# Substitutions in an antibody Fv directed at a DUF4828 protein

An aspartate, set beside a proline in a short loop, marks the binding site on the target, a DUF4828 domain-containing protein from Secundilactobacillus. Nearby strands offer valine, leucine and threonine side chains. All structures and outcomes here are computed, and none rests on a binding measurement.

Target sequence: MKNGQSFFRDFLPKQKHTKQSKKVSPIIFVGSWQLQLSDNARIHSLVIGPDLTVNIDHRTIPAQVESLTSDSLVLLDHYGYHITIQADNDVPVQLFDEADDVYYVISPVQDQ

Starting Fv: VH: QVQLVQSGAEVKKPGSSVKVSCKASGGSFSNHITHWVRQAPGQGLEWMGGILAVVDYYDYNQRFKGRVTITADESTSTAYMELSSLRSEDTAVYYCARLPSGLYGDPSSSYWGQGTLVTVSS VL: DIVMTQTPLSLSVTPGQPASISCRSSQSLLEIGGNTFLHWYLQKPGQSPQLLIYFASNRASGVPDRFSGSGSGTDFTLKISRVEAEDVGVYYCMQSRQFPNTFGQGTKLEIK

This is the structural model for those sequences.
Amino acid sequence: MKNGQSFFRDFLPKQKHTKQSKKVSPIIFVGSWQLQLSDNARIHSLVIGPDLTVNIDHRTIPAQVESLTSDSLVLLDHYGYHITIQADNDVPVQLFDEADDVYYVISPVQDQ
Amino acid sequence: QVQLVQSGAEVKKPGSSVKVSCKASGGSFSNHITHWVRQAPGQGLEWMGGILAVVDYYDYNQRFKGRVTITADESTSTAYMELSSLRSEDTAVYYCARLPSGLYGDPSSSYWGQGTLVTVSS
Amino acid sequence: DIVMTQTPLSLSVTPGQPASISCRSSQSLLEIGGNTFLHWYLQKPGQSPQLLIYFASNRASGVPDRFSGSGSGTDFTLKISRVEAEDVGVYYCMQSRQFPNTFGQGTKLEIK
């Protein structure tokens, strides 16, 4: 079973870098997820690595991290468009693709 | 070509602190994670933590129990690792590194600093 | 934490002969985004580690083709088809699937 970095520090408040706090809010984004436009739309894979790399359908999106809060992760792709990932209740729920002006629903990967 | 250049070797007494610097040149700094890895004499590699400077995202290996602080200065493209309450078992070579990533071109872009020997002795 | 276990911990090889090093992870490193977050490093005597293989099977720039990586899930192998004198050093596997990143114990390769 996955043992999360720093033993679930993912669910702790953002820490100040001058302190020895182990709370890291961005870890709630890290993991394997599914993207869909709607319940019956094609499922795309979304993987966010611990380095905040974003992979959609097994392709790494060339982008840099622009902002990070307890409920949002914003990336700037190399064309100048944003990808915005929103979280609710410490779970990613939505991805906005500015380039295509499209909102996707994020859900957990359903095994079995 | 990116280079990571670290501060020089240090000799420290138990109970003190050490701060090692890692300056990146020849490429971007803020949008890559600078990792810190140490190696005690004759031992393997141990990840200590890392920082993504652009958003001040960092994490530490819990086995250091809050003794490690990692910071970055974007204006000088320099990362720092401070280890406090030093013990003799903290004697090691401390490396900064960039580890493989799918971000921004060649995923094989792995760069290690030259290492900084920190010796903790009475 | 993901525990990385290497075998053997030491190899003594006649030049020109093959070598094989195994690495096993306590959790799957496959399936997230199609990338396998397993890498191989060589640390030659007196040097910083250098990347050999990234994402399980891709050779890093400048690495000779006698080095190859394979495996998936939890079981990985580094092979050297014909060992040369310059291959002496300690080989480490490392996972970047989650923080803390973790290394195997190392495999020291020596020439007979």
């Amino acid at each position: 079973m996955k043992n999360g970095q720093s033993f679930f520090r993912d669910f702790l408040p953002k820490q100040k870098h001058t302190k020895q706090s182990k709370k890291v809010s961005p870890i709630i984004f890290v993991g394997s997820w599914q993207l869909q436009l709607s319940d019956n739309a094609r499922i795309h894979s979304l993987v966010i690595g611990p380095d905040l790399t974003v992979n959609i359908d097994h392709r790494t999106i060339p982008a840099q991290v622009e902002s990070l809060t307890s409920d949002s992760l914003v990336l700037l792709d190399h064309y100048g468009y944003h990808i915005t990932i929103q979280a609710d209740n410490d779970v990613p729920v939505q991805l906005f693709d500015e380039a295509d002006d499209v909102y996707y629903v994020i859900s957990p990967v359903q095994d079995q | 070509q990116v280079q990571l250049v670290q501060s020089g070797a240090e000799v420290k007494k138990p109970g003190s602190s050490v701060k090692v610097s890692c300056k990146a040149s020849g490429g971007s700094f803020s949008n890559h994670i600078t990792h810190w890895v140490r190696q005690a004499p004759g031992q393997g590699l141990e990840w200590m933590g890392g920082i993504l400077a652009v958003v001040d995202y960092y994490d530490y290996n819990q086995r250091f129990k809050g003794r490690v602080t990692i910071t970055a200065d974007e204006s000088t493209s320099t990362a720092y690792m401070e280890l406090s309450s030093l013990r003799s078992e903290d004697t090691a070579v401390y490396y900064c590194a960039r580890l493989p990533s799918g971000l921004y071109g060649d995923p094989s872009s792995s760069y290690w600093g030259q290492g900084t020997l920190v010796t903790v002795s009475s | 934490d993901i525990v990385m276990t290497q075998t053997p911990l030491s190899l003594s090889v006649t030049p020109g002969q093959p070598a094989s090093i195994s690495c096993r992870s306590s959790q799957s490193l496959l399936e997230i985004g199609g990338n396998t977050f397993l890498h191989w490093y060589l640390q030659k005597p007196g040097q910083s580690p250098q990347l050999l293989i990234y994402f399980a099977s891709n050779r890093a720039s400048g690495v000779p083709d006698r080095f190859s990586g394979s495996g998936s899930g939890t079981d990985f192998t580094l092979k050297i088809s014909r060992v040369e004198a310059e291959d002496v050093g300690v080989y480490y596997c490392m996972q970047s699937r989650q923080f803390p990143n973790t290394f195997g114990q190392g495999t020291k390769l020596e020439i007979k």

Binder residues are marked VH or VL and numbered sequentially along each chain; unmarked residues belong to the target.

Initially, VH Ser101 hydrogen-bonds to that aspartate, Asp51, while VH Ile33 rests against it and VL Phe99 covers Pro50. VH Leu52, VH Val55 and VH Tyr57 lie across a largely nonpolar patch that includes the target's Leu52, Val65 and Leu68. Each variant is built from and compared with the incumbent, the best design so far.

## VL Asn101Tyr

VL Asn101Tyr ranks better than the starting design and becomes the incumbent. The asparagine, in CDR-L3, has no persistent target contact, whereas the longer tyrosine just reaches Pro50 and Asp51. The Fv repositions, and VH Tyr104 gains a main-chain hydrogen bond with the Ala63 backbone while losing its bond to the Gln64 backbone. The benefit may owe as much to this adjustment as to the ring itself.

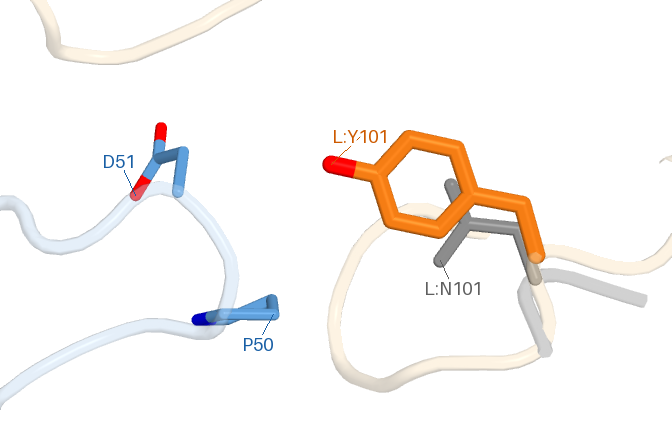
VL Asn101Tyr beside Pro50 and Asp51, with the old side chain gray, the new one orange and target residues blue. Dashes in these pictures mark polar contacts in a single prediction; the description keeps to bonds found in a majority of the models.

## VH Ser101Glu

VH Ser101Glu is predicted to weaken binding greatly and is discarded. The serine, in CDR-H3, hydrogen-bonds to Asp51, but the variant cannot be placed reliably on the target. Glutamate plausibly fails by replacing a compact hydrogen-bond donor with a longer, negative side chain facing another carboxylate.

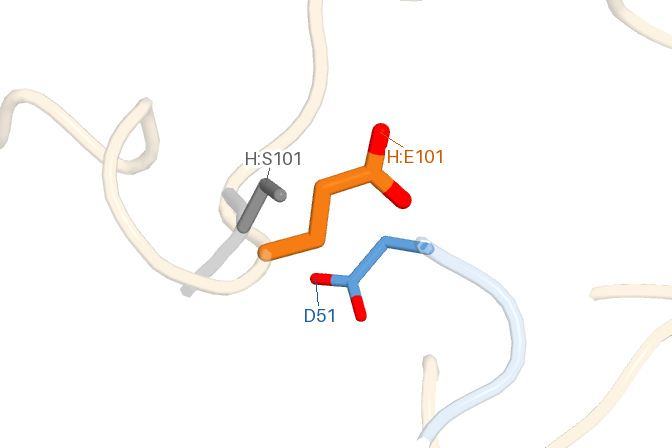
VH Ser101Glu near Asp51, with the variant superimposed on the earlier pose.

## VH Val54Lys/VL Ile32Leu

The VH Val54Lys/VL Ile32Leu variant is expected to be a stronger binder, and both substitutions are kept. In CDR-H2, valine grazes Val65, while lysine also skims Gln64 and Glu66. In CDR-L1, isoleucine's marginal contact with Val47 gives way to leucine packing against Val109 as the pose changes. Better nonpolar fit or attraction between lysine and Glu66 could contribute, but their effects cannot be separated.

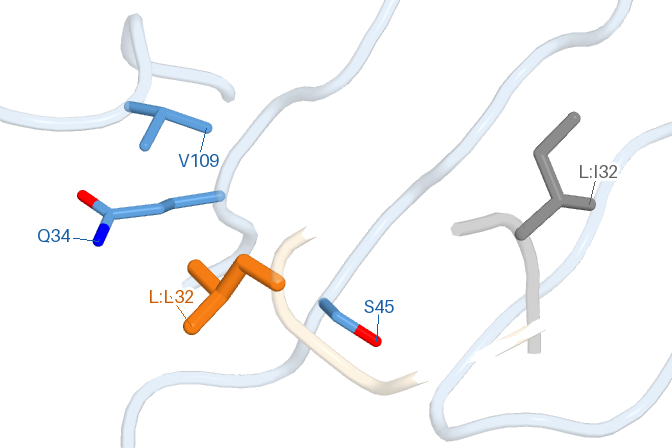
VL Ile32Leu with Gln34, Ser45 and Val109, the old binder overlaid on the new pose.

## VH Ser101Ile

VH Ser101Ile ranks far worse, leaving the incumbent in place. No dependable binding orientation emerges. Isoleucine lacks the hydroxyl that bonds to Asp51 and adds branched, nonpolar bulk. Since it is uncharged, the sensitivity of this position appears to go beyond charge repulsion.

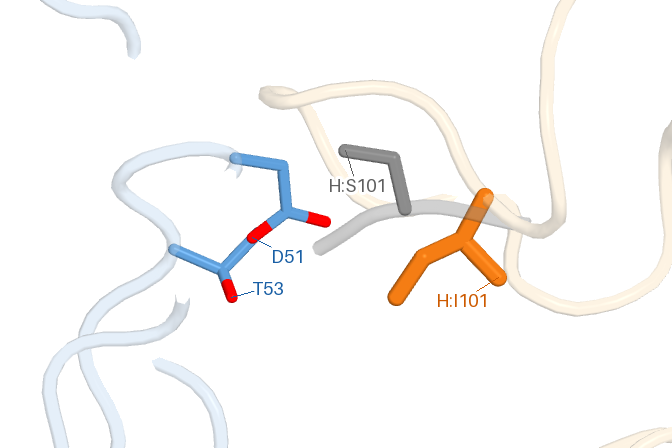
VH Ser101Ile alongside Asp51 and Thr53.

## VH Leu103Lys/VL Gln98Leu

Together, VH Leu103Lys/VL Gln98Leu are computed to be highly unfavorable, and neither is retained. VH Leu103 lies against Thr53; the lysine, in an altered pose, only brushes Thr60. VL residue 98 stays at the fringe of Pro50 with either side chain. Lost packing on Thr53 is a reasonable explanation, although the VL substitution may share responsibility.

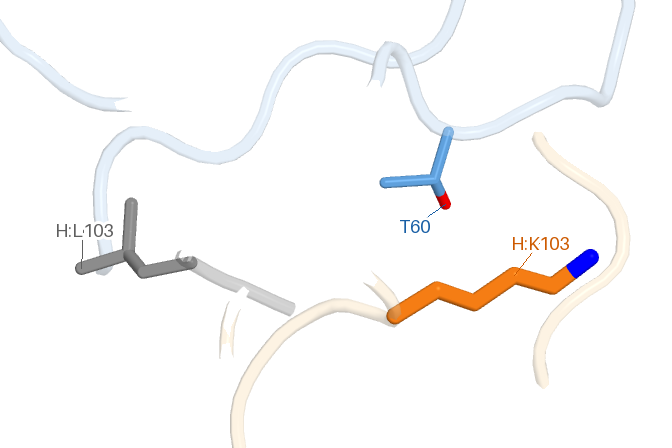
VH Leu103Lys near Thr60, with the old binder superimposed on the new pose.

## VH Gly102Glu

Binding is predicted to diminish with VH Gly102Glu, so the glycine stays. It sits in CDR-H3, in glancing contact with Asp51, Thr53, Thr60, Ile61 and Ala63. Glutamate packs against Thr53 and Thr60 and hydrogen-bonds to the latter. These added contacts do not explain the decline, which may reflect the cost of fitting a side chain where the loop runs close to the target.

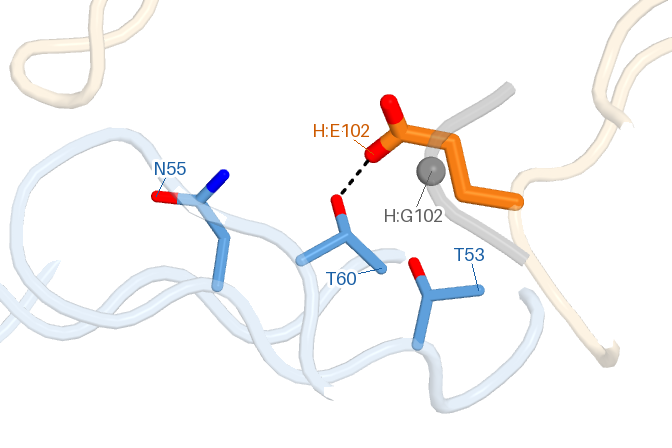
VH Gly102Glu among Thr53, Asn55 and Thr60.

## VL Glu31Asp

VL Glu31Asp is predicted to boost binding and is carried forward. Glutamate makes only faint contact with Ser32, whereas aspartate settles against Val47, and neighboring VL Leu32 gains packing with Ser32. The charge is unchanged, suggesting that the shorter side chain lets CDR-L1 sit more snugly on these strands.

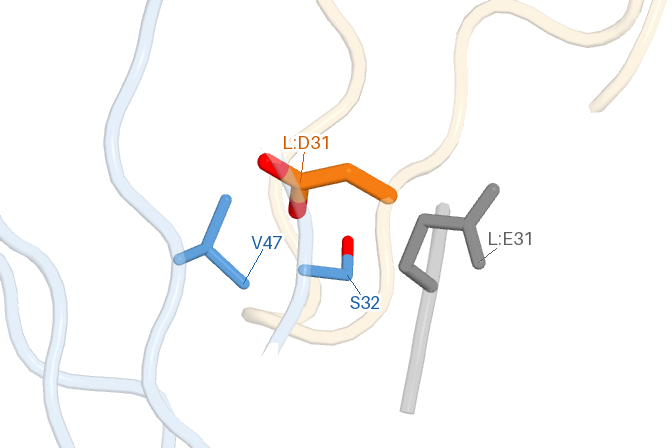
VL Glu31Asp next to Ser32 and Val47.

## VH Asp59Gln/Tyr104Gly

VH Asp59Gln/Tyr104Gly ranks better and takes over as the incumbent. The aspartate has no stable target contact, while glutamine lightly meets Ser25 and Ile27. Glycine gives up the tyrosine's packing and hydrogen bond with Gln64 but preserves the backbone pairing with Ala63, which needs no side chain.

As the Fv moves, VH Tyr58 gains a hydrogen bond to the Lys23 backbone and packing against Val24, while VL Asp31 loses its packing with Val47. The new hold on this target loop may outweigh the losses, though neither substitution can be credited alone.

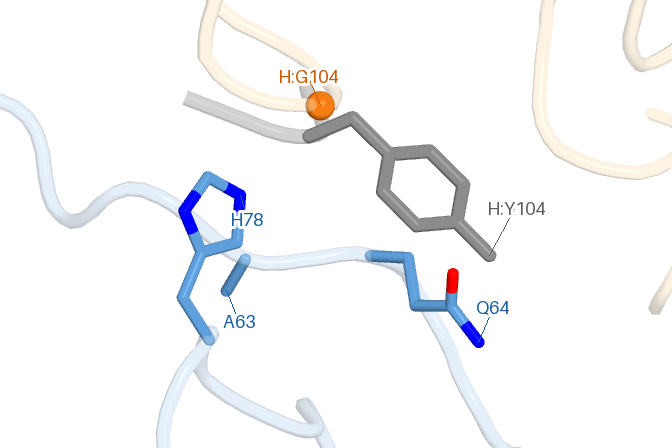
VH Tyr104Gly with Ala63, Gln64 and His78.

## VH Gly102Ser

With VH Gly102Ser, the Fv is expected to be a much weaker binder, and the incumbent stands. Glycine's light contacts with Asp51, Thr53 and Thr60 give way to a serine hydrogen bond with Thr53, but the pose moves and VH Gly104 loses its backbone pairing with Ala63. VL Gly33 switches its backbone bond from Asn55 to His58, and VL Asp31 regains Val47. Serine and glutamate both add a hydrogen bond yet rank lower, suggesting that the loop needs glycine's small size or backbone freedom.

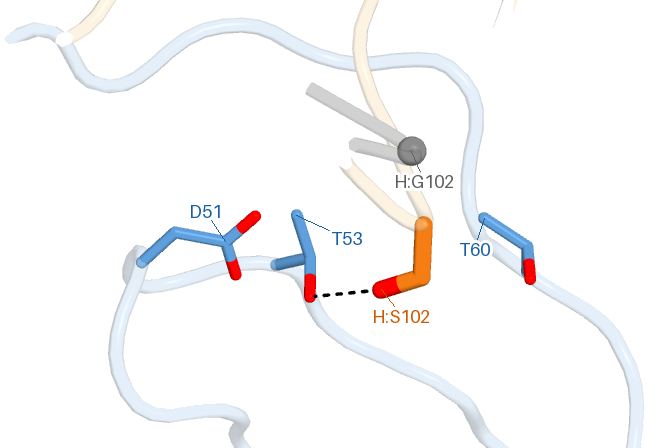
VH Gly102Ser beside Asp51, Thr53 and Thr60.

## VH Leu103Tyr/VL Gln98Gly

VH Leu103Tyr/VL Gln98Gly is predicted to diminish binding sharply and is dropped. Tyrosine keeps leucine's packing with Thr53, extends to Gln64 and Val65, and hydrogen-bonds to the Val65 backbone. VL residue 98 still only grazes Pro50. Elsewhere, backbone bonds form from VH Tyr58 to Ser25 and from VH Gly102 to Asp51, while VL Gly33 leaves Asn55 and replaces VL Leu32 as the partner of His58.

The contacts do not account for so large a decline. Strain from the ring or a more flexible CDR-L3 is possible.

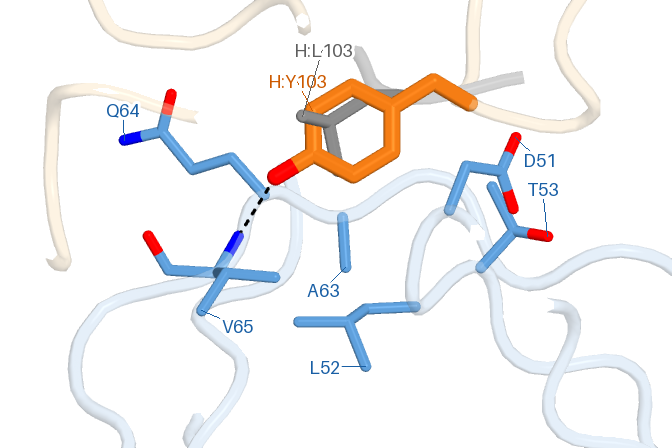
VH Leu103Tyr with target residues including Thr53, Gln64 and Val65.

## VH Tyr57Trp/Tyr58Ile

The VH Tyr57Trp/Tyr58Ile variant ranks far worse and is rejected. In the incumbent, VH Tyr57 nestles against Ile27, Leu52 and Leu68 and hydrogen-bonds to the Pro50 backbone. VH Tyr58 lies along Lys23 and Val24 and bonds to their backbone. The variant's placement is too uncertain to assign contacts. Tryptophan may be too bulky, and isoleucine offers neither ring nor hydroxyl, so either could be responsible.

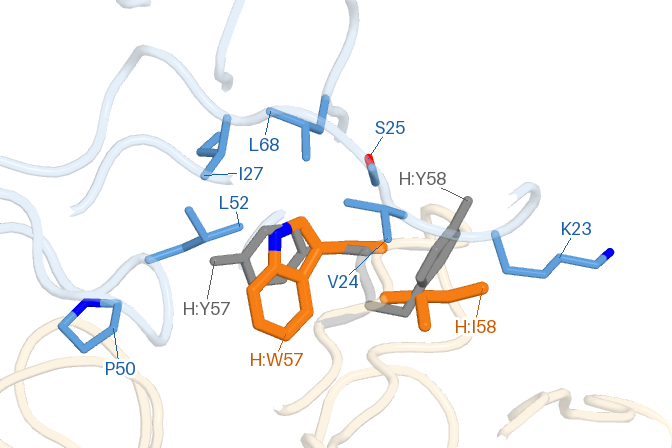
VH Tyr57Trp/Tyr58Ile overlaid on the earlier pose, near Lys23, Val24, Ile27, Pro50, Leu52 and Leu68.

## VH Tyr57His/VL Gly33Leu

VH Tyr57His/VL Gly33Leu is computed to be strongly unfavorable and is not adopted. No trustworthy model of the complex results. Histidine, smaller and more polar than tyrosine, may cover Ile27, Leu52 and Leu68 poorly and fall short of Pro50. Leucine could also distort CDR-L1 where the VL Gly33 backbone bonds to Asn55. Both replacements of VH Tyr57 accompany another substitution, so its importance remains an inference.

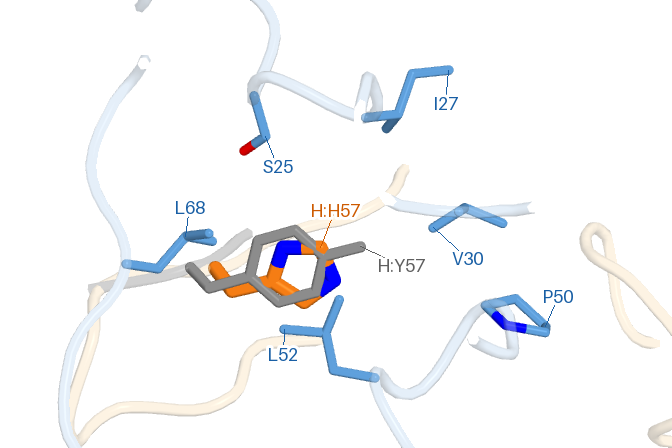
VH Tyr57His among target residues including Ile27, Pro50, Leu52 and Leu68.

## VH Gln59Arg

VH Gln59Arg ranks about the same, and the incumbent keeps glutamine. Arginine packs against Ile27, where glutamine only skims Ser25 and Ile27. The closer contact brings no evident advantage, perhaps because confining a long, charged side chain offsets it.

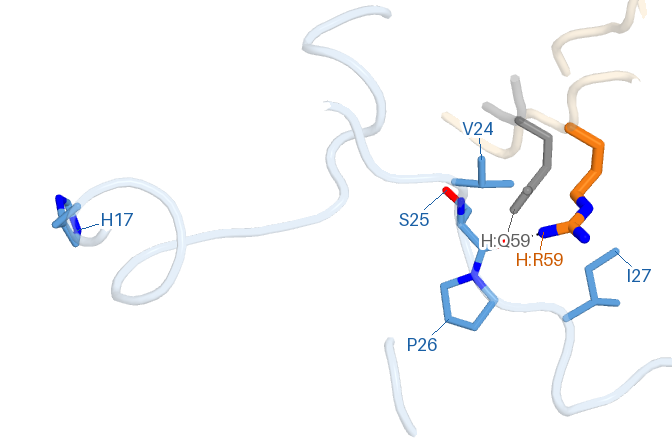
VH Gln59Arg with His17, Val24, Ser25, Pro26 and Ile27.

## VH Ser101Arg/VL Leu32Ile

VH Ser101Arg/VL Leu32Ile is predicted to weaken binding, and neither substitution is kept. In place of serine's hydrogen bond, arginine forms a salt bridge with Asp51, packs against it and Pro50, and bonds to Thr53. The VL isoleucine retains Ser32 and adds Val47, but lacks leucine's backbone bond to His58. Complementary charge may explain why the decline is milder than with glutamate or isoleucine at VH 101. The cost could come from arginine's bulk, the VL substitution or both.

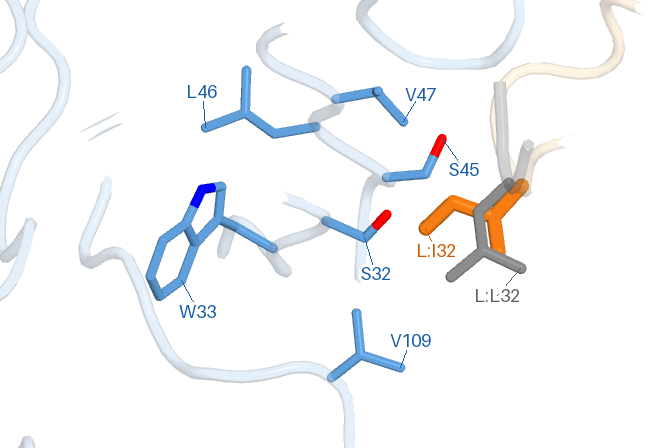
VL Leu32Ile near target residues including Ser32, Val47 and Val109.

## VH Val54Lys/Asp59Gln/Tyr104Gly with VL Glu31Asp/Ile32Leu/Asn101Tyr

The best design overall carries these six substitutions. It ranks far better than the starting Fv, and its interface is predicted with confidence.

Final Fv: VH: QVQLVQSGAEVKKPGSSVKVSCKASGGSFSNHITHWVRQAPGQGLEWMGGILAKVDYYQYNQRFKGRVTITADESTSTAYMELSSLRSEDTAVYYCARLPSGLGGDPSSSYWGQGTLVTVSS VL: DIVMTQTPLSLSVTPGQPASISCRSSQSLLDLGGNTFLHWYLQKPGQSPQLLIYFASNRASGVPDRFSGSGSGTDFTLKISRVEAEDVGVYYCMQSRQFPYTFGQGTKLEIK

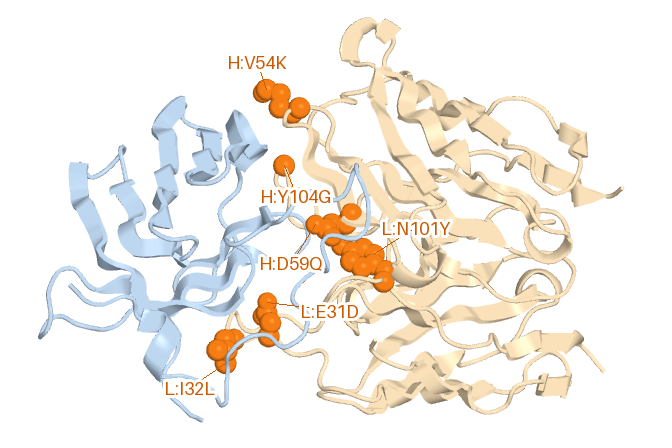
The whole final complex, with the target pale blue, the binder pale orange and side chains that differ from the start as orange spheres.

At the center of the site, the predictions favor a small hydrogen-bond donor, VH Ser101, facing Asp51, with nonpolar VH Ile33 and VL Phe99 covering Asp51 and Pro50. CDR-H3 fares best with glycine at VH 102, leucine at VH 103 against Thr53, and a backbone at VH 104 that pairs with Ala63. Nearby, polar VH Asn31 engages Gln64.

In CDR-H2, the favored arrangement places aliphatic VH Leu52 and VH Val55 on the Val65 strand, while tyrosines at VH 57 and 58 combine packing with hydrogen bonds to the target backbone. On the light chain, it has a short aspartate at VL 31, tyrosine at VL 101, and VL Leu32 and VL Gly33 bonding through their backbones to His58 and Asn55.

The predictions argue against acidic or branched nonpolar residues at VH 101 and against adding a side chain at VH 102. Less directly, paired substitutions caution against replacing VH Leu103, VH Tyr57, VH Tyr58, VL Gly33 or VL Gln98. Extra contacts alone are a poor guide on this target, since several variants gain them and still rank worse.